# Redesigning an antibody Fv against ribosomal protein bL25

The target was the large ribosomal subunit protein bL25 (L25 domain-containing protein) of Nocardia terpenica.

Target sequence: MTIRLEVEAPHKTGRKTRRKLHAADKCVLTLYGGGKPPQTLAVDRGLLERVEATAEFYAEPIELVIEGVATRAEARAIQRHPYRARIVHVDLVRV

Starting Fv, numbered sequentially along each chain: VH: QITLKESGPTLVKPTQTLTLTCTFSGFSLATSSGLNSWIRQPPGKALEWLASITRVDIKQNNPSLKSRLTVTKDTSKNQVVLTMTNMDPVDTATYYCARLTYDSETSTVNFIWGQGTLVTVSS VL: DIQMTQSPSSLSTSVGDRVTITCRASQDIGNYLAWYQQKPGKAPKLLIYAADRLHSGVASRFSGSGSGTDFTFTISSLQPEDVATYFCQQYLTVAFTFGQGTKLEIK

Backbone model:
């Protein structure tokens, strides 16, 4: 059906927070658009990679669940680690 | 209601660059989610995926042809464009554009194909 | 990439016969499998998606089954208009792959 991801909103943003999330095996997400300021989110890397491997992830909007509230978004850019090709960061646009 | 139509040259010489255009009707590429793909079929052979592009410009190319392929979108014309460099007689095929959509409310999947265009590569 | 192996490559049978075609994926694709009919000079026509779900407007004599790696397509009673090539497609990943096709003819 619709891909649904439970995501977290960290208290702080920036390079220190991104480094800490990456060390905890999390991917950083940036959610923007819809007339709202950009929001930094985090998700389990294994979960994200499982859904990203599918054509469905690209063919329709996904649901991001942020503190119980669902927002629909589309992946616009995916950044990967150069050696392992693991997902590090995803830019998402609200639909 | 939704239709796709391929257009471009039907005869190309070896080493030339092929440009094909898929024109969409019945929906807007700018606003409608879906996965838009180019797929080819050499005579008597299996279909082969070439490249795909999303509404928000995520692109993926068949790695065996990666450096030869460019896929772009022109939302003002409601078109997806494929460019393939250094054409060779083995690239002779019918070229299709196709669109994959998922309807989460009905749990249905749809693949919509254009009629295809035969491109012959010969001297 | 995910290889799709289809069997048989050709089949000749009589009107009214049951036709069975198989498709095997090189890795688990769940139910992300479609079956197509293609007549000469025409685009593929989607018959079945999600391994066993009939596409809108498709005759009920067509059916599909399977999941994971092994899939079966069946025509319960062959009709003259069913002469065509049939092939499977995995659509689990964006890098779609297709079976080589089964050419179906009537004796």
């Amino acid at each position: 059906m619709t891909i649904r991801l439970e995501v977290e909103a960290p208290h702080k943003t920036g390079r220190k927070t991104r480094r800490k999330l990456h060390a905890a095996d999390k991917c950083v997400l940036t959610l923007y658009g819809g007339g709202k300021p950009p929001q930094t989110l985090a998700v389990d890397r294994g979960l994200l990679e499982r859904v990203e491997a599918t054509a469905e992830f690209y063919a329709e909007p996904i649901e991001l669940v942020i503190e119980g509230v669902a927002t629909r978004a589309e992946a616009r850019a995916i950044q990967r680690h150069p050696y392992r090709a693991r997902i590090v960061h995803v830019d998402l646009v609200r639909v | 209601q939704i239709t796709l139509k391929e257009s471009g040259p039907t005869l190309v010489k070896p080493t030339q660059t092929l440009t094909l255009t898929c024109t969409f009707s019945g929906f807007s590429l700018a606003t409608s989610s879906g996965l838009n793909s180019w797929i080819r079929q050499p005579p008597g052979k299996a279909l082969e995926w070439l490249a795909s592009i999303t509404r928000v410009d995520i692109k993926q190319n068949n790695p065996s042809l990666k450096s030869r392929l460019t896929v772009t979108k022109d939302t003002s014309k409601n078109q997806v464009v494929l460019t393939m460099t250094n054409m060779d007689p083995v690239d002779t095929a019918t070229y299709y554009c196709a669109r994959l959509t998922y309807d989460s409310e009905t749990s249905t999947v749809n693949f919509i194909w254009g009629q295809g265009t035969l491109v012959t590569v010969s001297s | 990439d995910i290889q799709m192996t289809q069997s048989p490559s050709s089949l000749s049978t009589s009107v009214g016969d049951r036709v069975t075609i198989t498709c095997r994926a090189s890795q688990d694709i769940g139910n992300y499998l479609a079956w197509y009919q293609q007549k000469p000079g025409k685009a593929p026509k989607l018959l079945i998606y999600a391994a066993d779900r009939l596409h809108s407007g498709v005759a009920s004599r067509f059916s599909g089954s399977g999941s994971g790696t092994d899939f079966t397509f069946t025509i319960s009673s062959l009709q003259p208009e069913d002469v065509a090539t049939y092939f499977c497609q995995q659509y689990l990943t964006v890098a779609f792959t297709f079976g080589q096709g089964t050419k179906l003819e009537i004796k």

All structures and effects on binding described here were computed, and none was measured in an experiment.

1. Once heavy Gln60 to Phe and heavy Tyr102 to Phe were introduced, the predicted interaction with the target strengthened, and this design became the incumbent. In CDR-H2, Gln60 had only grazed target Tyr58, whereas Phe60 packed against it; light Val94 lost its own contact with that ring. In CDR-H3, Phe102 lay against target Glu56, Ala59 and Glu60, as the tyrosine had. The new aromatic pairing seemed the likelier cause, though this design could not separate the changes.

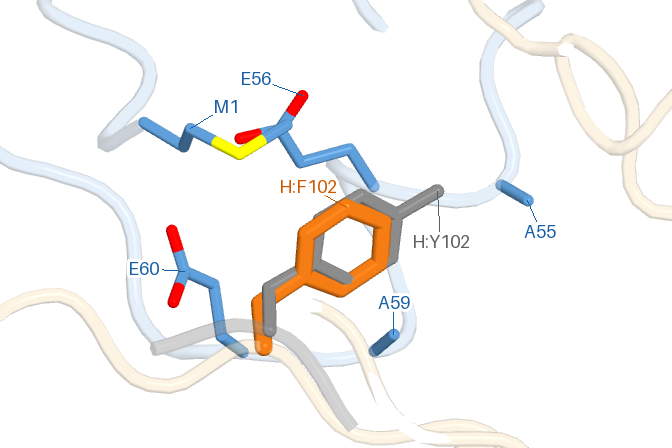
Heavy Tyr102 (gray) to Phe (orange), with target residues including Glu56, Ala59 and Glu60 in blue. The close-ups each come from a single predicted structure, whose polar contacts are dashed; the description keeps to bonds found in a majority of the models.

2. With heavy Ser104 changed to Lys, the Fv was predicted to bind about as tightly as before, so the incumbent stayed. This CDR-H3 serine had brushed target Thr2, Glu60 and Arg72. Lysine put a positive charge near that arginine, apparently at little cost.

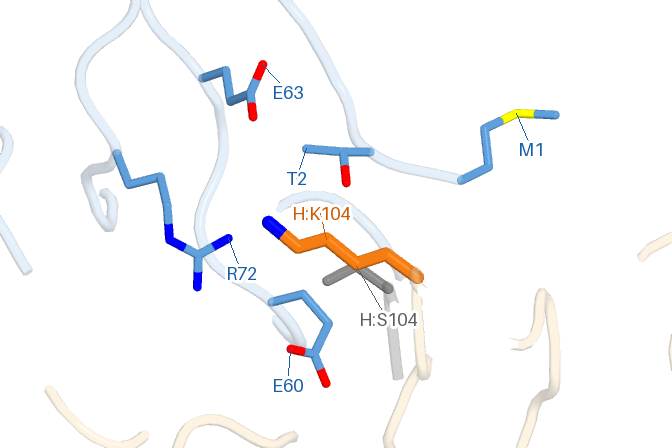
Heavy Ser104 to Lys, with target Thr2, Glu60, Glu63 and Arg72.

3. Next came heavy Gly34 to Leu and heavy Val56 to Tyr. Predicted affinity improved, and both were carried forward. In CDR-H1, Leu34 traded glycine's backbone hydrogen bond with target Ala59 for packing against Ala59, Glu60 and Pro61. In CDR-H2, valine had contacted only target Arg76, while the larger tyrosine also covered Glu74 and Val93. Either change could have supplied the gain.

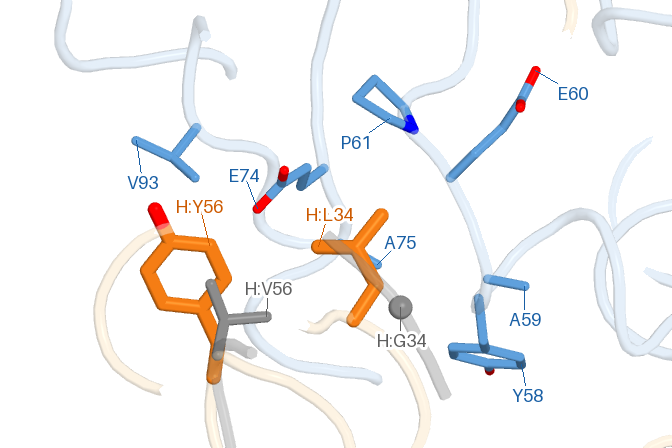
Heavy Val56 to Tyr and Gly34 to Leu, with target Ala59, Glu60, Pro61, Glu74 and Val93.

4. Once heavy Tyr56 became Arg, the modeled interaction persisted essentially unaltered, and the incumbent kept tyrosine. Arginine preserved the packing against target Glu74, Arg76 and Val93, adding Ala75 and a salt bridge to Glu74. The cost of desolvating a charge beside target Arg76 may have offset that bridge.

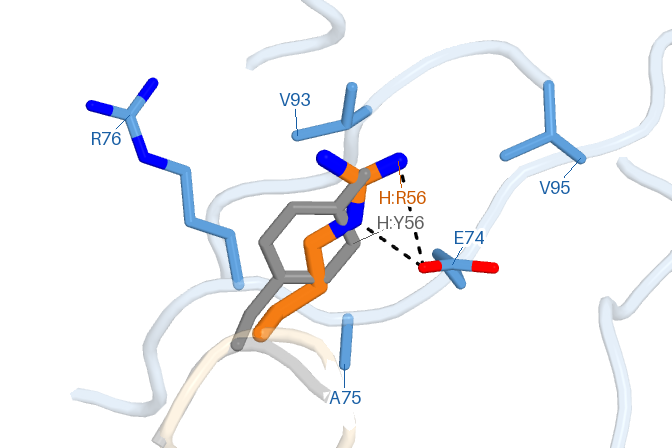
Heavy Tyr56 to Arg, with target Glu74, Ala75, Arg76 and Val93.

5. Changing heavy Phe60 to Ser made the Fv a weaker binder in the prediction, and the change was dropped. Serine made no lasting contact with the target. Light Val94 returned to target Tyr58 but apparently could not replace the lost ring, which supported a real contribution from heavy Phe60.

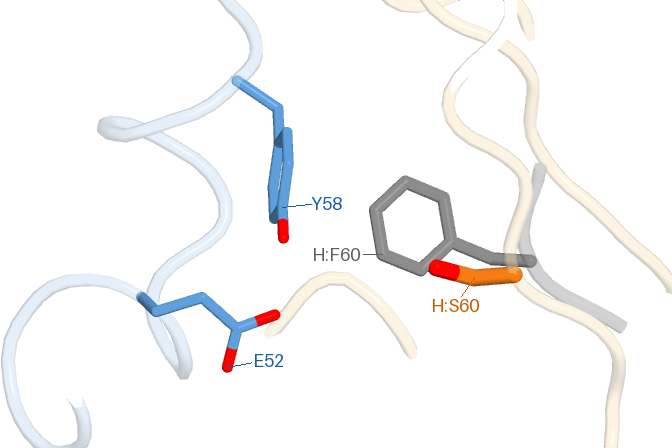
Heavy Phe60 to Ser, with target Glu52 and Tyr58.

6. This design combined heavy Leu34 to Phe with heavy Phe102 to Tyr. Computed affinity was maintained, and the incumbent stood. Phe34 gave up leucine's packing and only skimmed target Tyr58 and Ala59. Tyr102 kept its predecessor's contacts and added a backbone hydrogen bond to target Glu60, while heavy Leu35 picked up target Ala55. The losses and gains may have cancelled, or each may have mattered little.

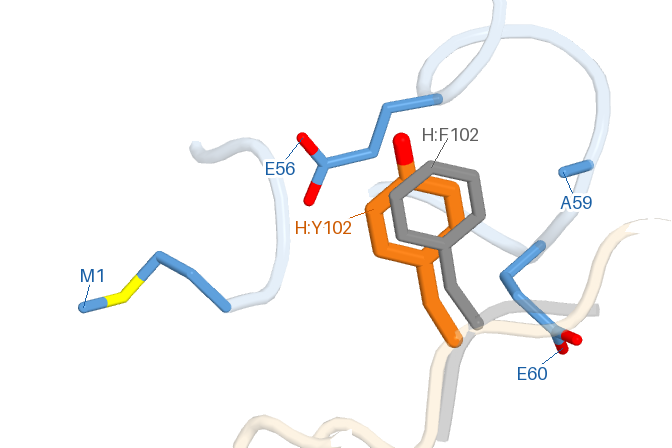
Heavy Phe102 to Tyr, with target Met1, Glu56, Ala59 and Glu60.

7. Once heavy Leu34 to Arg and heavy Ile58 to Tyr were introduced, the predicted interaction weakened, and neither was kept. Arg34 exchanged leucine's packing for a salt bridge to target Glu60. In CDR-H2, the new tyrosine lost target Ala75 but reached Ile78 and hydrogen-bonded to the backbone of Ala77 and Ile78. Heavy Phe102 gained a backbone hydrogen bond to target Glu60, and heavy Tyr56 lost target Val93. The added polar contacts perhaps failed to repay the disturbed packing.

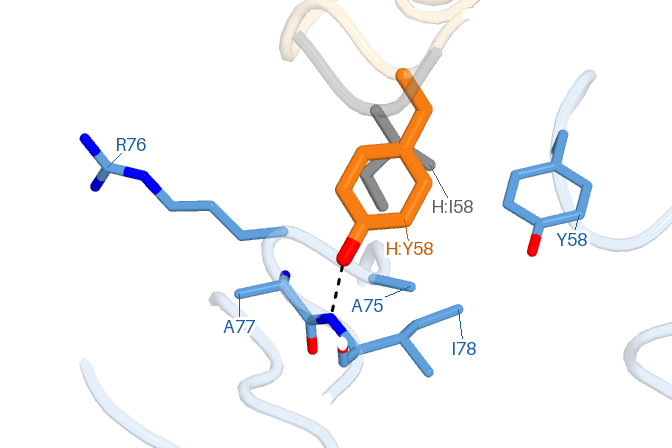
Heavy Ile58 to Tyr, with target Tyr58 and Ala75 through Ile78.

8. With heavy Leu34 changed back to Gly, the Fv became a tighter predicted binder and the new incumbent. Packing against target Ala59, Glu60 and Pro61 disappeared, and the backbone-to-backbone hydrogen bond with Ala59 returned. Close approach of the main chain was probably worth more here than side-chain bulk. This design differed from design 1 only by heavy Tyr56, so the gain in design 3 belonged to the tyrosine.

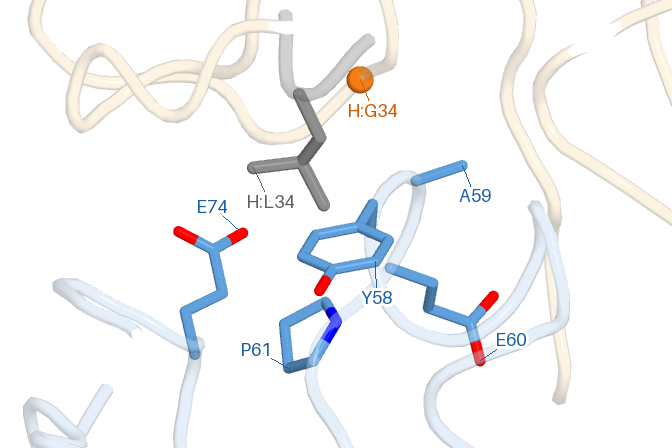
Heavy Leu34 to Gly, with target Ala59, Glu60 and Pro61.

9. Heavy Tyr56 to Ile followed. Predicted affinity worsened sharply, and tyrosine stayed. Isoleucine contacted target Glu74, Ala75 and Arg76 but no longer Val93. In CDR-H3, heavy Leu100 lost target Ala59, and heavy Ser104 lost a backbone hydrogen bond to target Glu60. Like valine, isoleucine is beta-branched and probably too short to span this patch of strand.

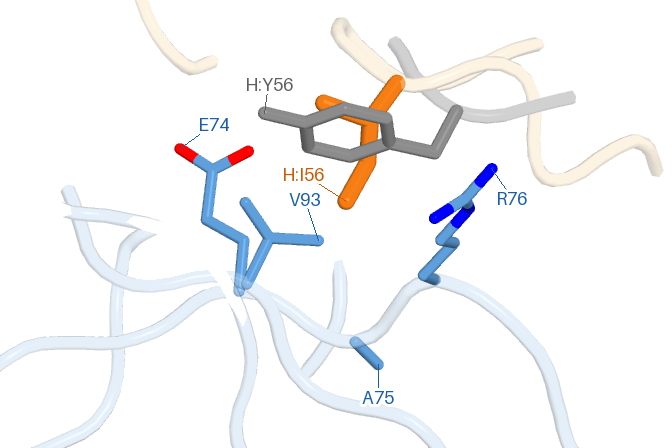
Heavy Tyr56 to Ile, with target Glu74, Ala75, Arg76 and Val93.

10. Once heavy Thr54 to Phe and light Val94 to Ser were introduced, the modeled interaction weakened, and the incumbent remained. Phe54 in CDR-H2 kept threonine's contact with target Tyr58 and added Glu74, while Ser94 in CDR-L3 still touched target Ala55. However, heavy Ser33 lost target Pro61 and heavy Tyr56 lost target Val93. The bulky ring may have displaced its neighbors, though the light-chain change could also have contributed.

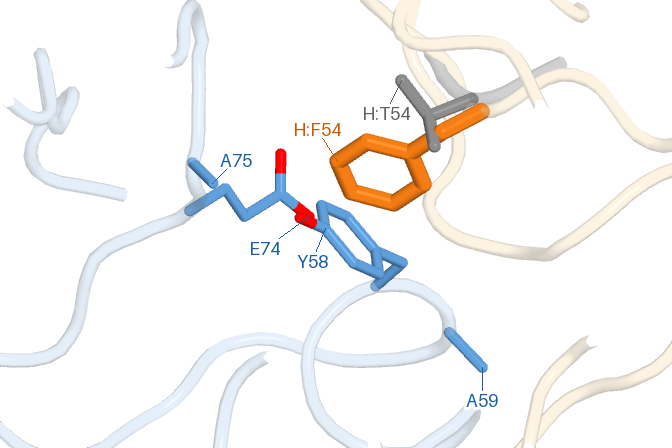
Heavy Thr54 to Phe, with target Tyr58, Ala59, Glu74 and Ala75.

11. Heavy Ser33 to Arg with heavy Ile58 to Leu gave a much weaker predicted binder, which was set aside. In CDR-H1, Arg33 stayed against target Pro61 and replaced serine's hydrogen bond to Glu74 with a salt bridge. Leu58 kept isoleucine's partners. Light Val94 regained target Tyr58, but heavy Leu35 and Leu100 both came away from target Ala59. Poorer seating around that alanine was a plausible cause, attributable to neither change alone.

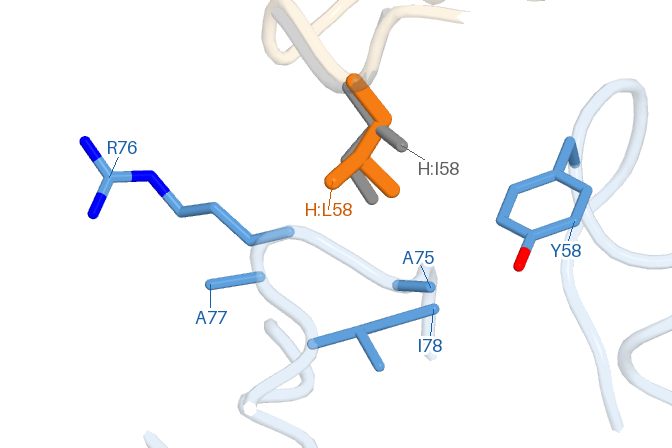
Heavy Ile58 to Leu, with target Tyr58 and Ala75 through Ile78.

12. Heavy Ser104 to Lys was tried again, on the newer incumbent. Expected affinity was maintained, and serine stayed. By now the serine packed against and hydrogen-bonded to target Thr2, with a backbone hydrogen bond to Glu60. Lysine swapped these for a salt bridge to target Glu63 and a like-charge approach to Arg72, apparently an even trade.

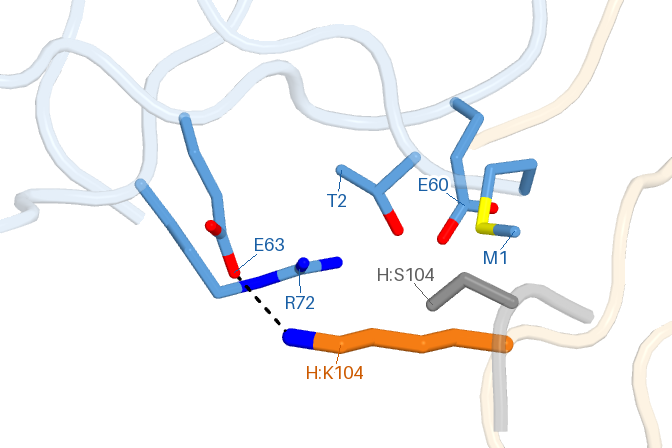
Heavy Ser104 to Lys, with target Thr2, Glu60, Glu63 and Arg72.

13. After heavy Phe102 to Tyr and heavy Ser107 to Asp, the predicted interaction remained much the same, and neither was adopted. Tyr102 kept the same packing partners. In CDR-H3, Ser107 had hardly reached target Met1, whereas aspartate hydrogen-bonded to its backbone. Heavy Ser104 meanwhile lost its backbone bond to target Glu60, possibly cancelling any benefit.

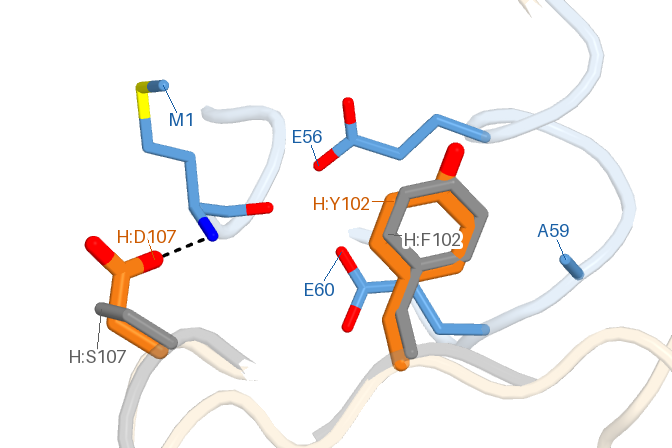
Heavy Phe102 to Tyr and Ser107 to Asp, with target Met1, Glu56, Ala59 and Glu60.

14. With heavy Tyr56 to Lys and light Thr93 to Trp, the Fv became a far weaker binder in the model, and both were discarded. Lysine still contacted target Glu74, Arg76 and Val93. In CDR-L3, threonine had grazed target Ala53 and Ala55, whereas tryptophan packed against Ala53 and Thr54. Heavy Leu35, Ile58 and Ser104 also gained contacts. These contacts did not explain the drop, and neither change was tested alone.

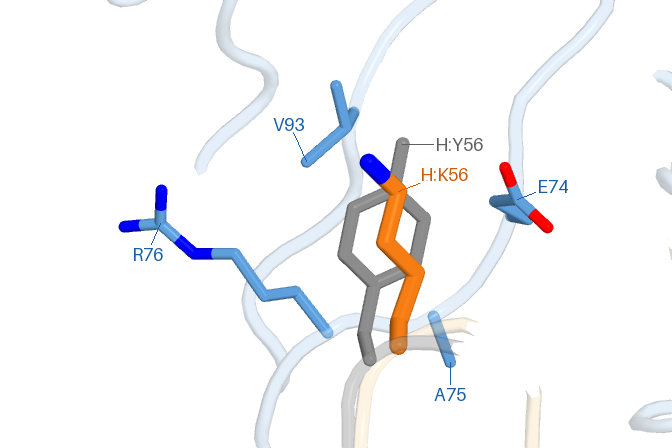
Heavy Tyr56 to Lys, with target Glu74, Ala75, Arg76 and Val93.

15. Heavy Ile58 to Tyr was made by itself. Predicted affinity worsened, and the incumbent kept isoleucine. Isoleucine had bridged target Tyr58 on the helix and Ala75, Arg76 and Ala77 on the strand. The tyrosine touched only target Tyr58 and Ile78, suggesting that its ring fitted poorly between them. This change could account for some or all of the loss in design 7.

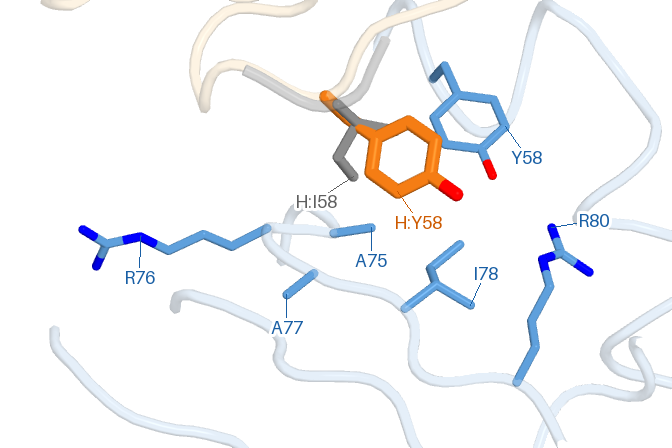
Heavy Ile58 to Tyr, with target Tyr58, Ala75 through Ile78, and Arg80.

The best overall was design 8, carrying heavy Val56 to Tyr, Gln60 to Phe and Tyr102 to Phe. It was predicted to bind far better than the starting Fv, with a confidently modeled interface.

Final sequence: VH: QITLKESGPTLVKPTQTLTLTCTFSGFSLATSSGLNSWIRQPPGKALEWLASITRYDIKFNNPSLKSRLTVTKDTSKNQVVLTMTNMDPVDTATYYCARLTFDSETSTVNFIWGQGTLVTVSS VL: DIQMTQSPSSLSTSVGDRVTITCRASQDIGNYLAWYQQKPGKAPKLLIYAADRLHSGVASRFSGSGSGTDFTFTISSLQPEDVATYFCQQYLTVAFTFGQGTKLEIK

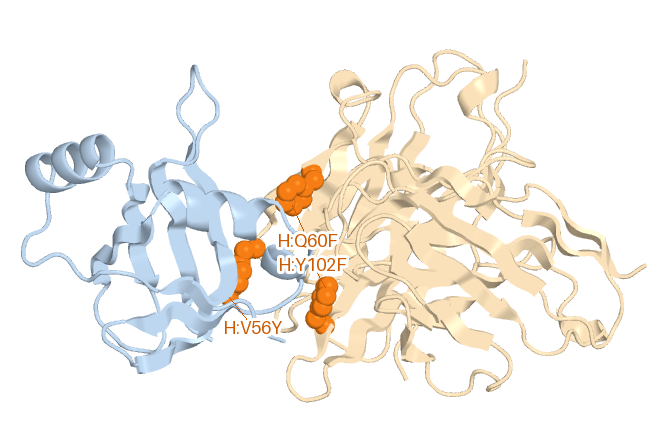
The final complex, with the target pale blue, the binder pale orange and side chains that differ from the start as orange spheres.

The predictions favored a binder that gripped both the target helix around Tyr58 and Ala59 and the strand from Glu74 to Ala77. Heavy position 56 did best with a long side chain reaching target Val93, either tyrosine or arginine, although the lysine design showed that this contact alone guaranteed nothing. Heavy 60 favored an aromatic ring against target Tyr58, heavy 58 isoleucine between helix and strand, and heavy 34 glycine, with its backbone bonded to target Ala59. Heavy 102 appeared to accept Phe or Tyr, and heavy 104 Ser or Lys.

Around these, the best design retained heavy Ser33 and Arg55 at target Glu74, heavy Thr54 at target Tyr58, heavy Leu35 and Leu100 at target Ala59, and light Tyr32, Leu92 and Val94 along target Ala55 and Glu56. The predictions argued against beta-branched residues at heavy 56, tyrosine at heavy 58, serine at heavy 60 and bulk at heavy 34. Heavy Arg33, Phe54, Lys56 and Leu58, and light Trp93 and Ser94, were suspect only as members of pairs. No design that added a salt bridge improved predicted binding, so close fit appeared to matter more than added charge.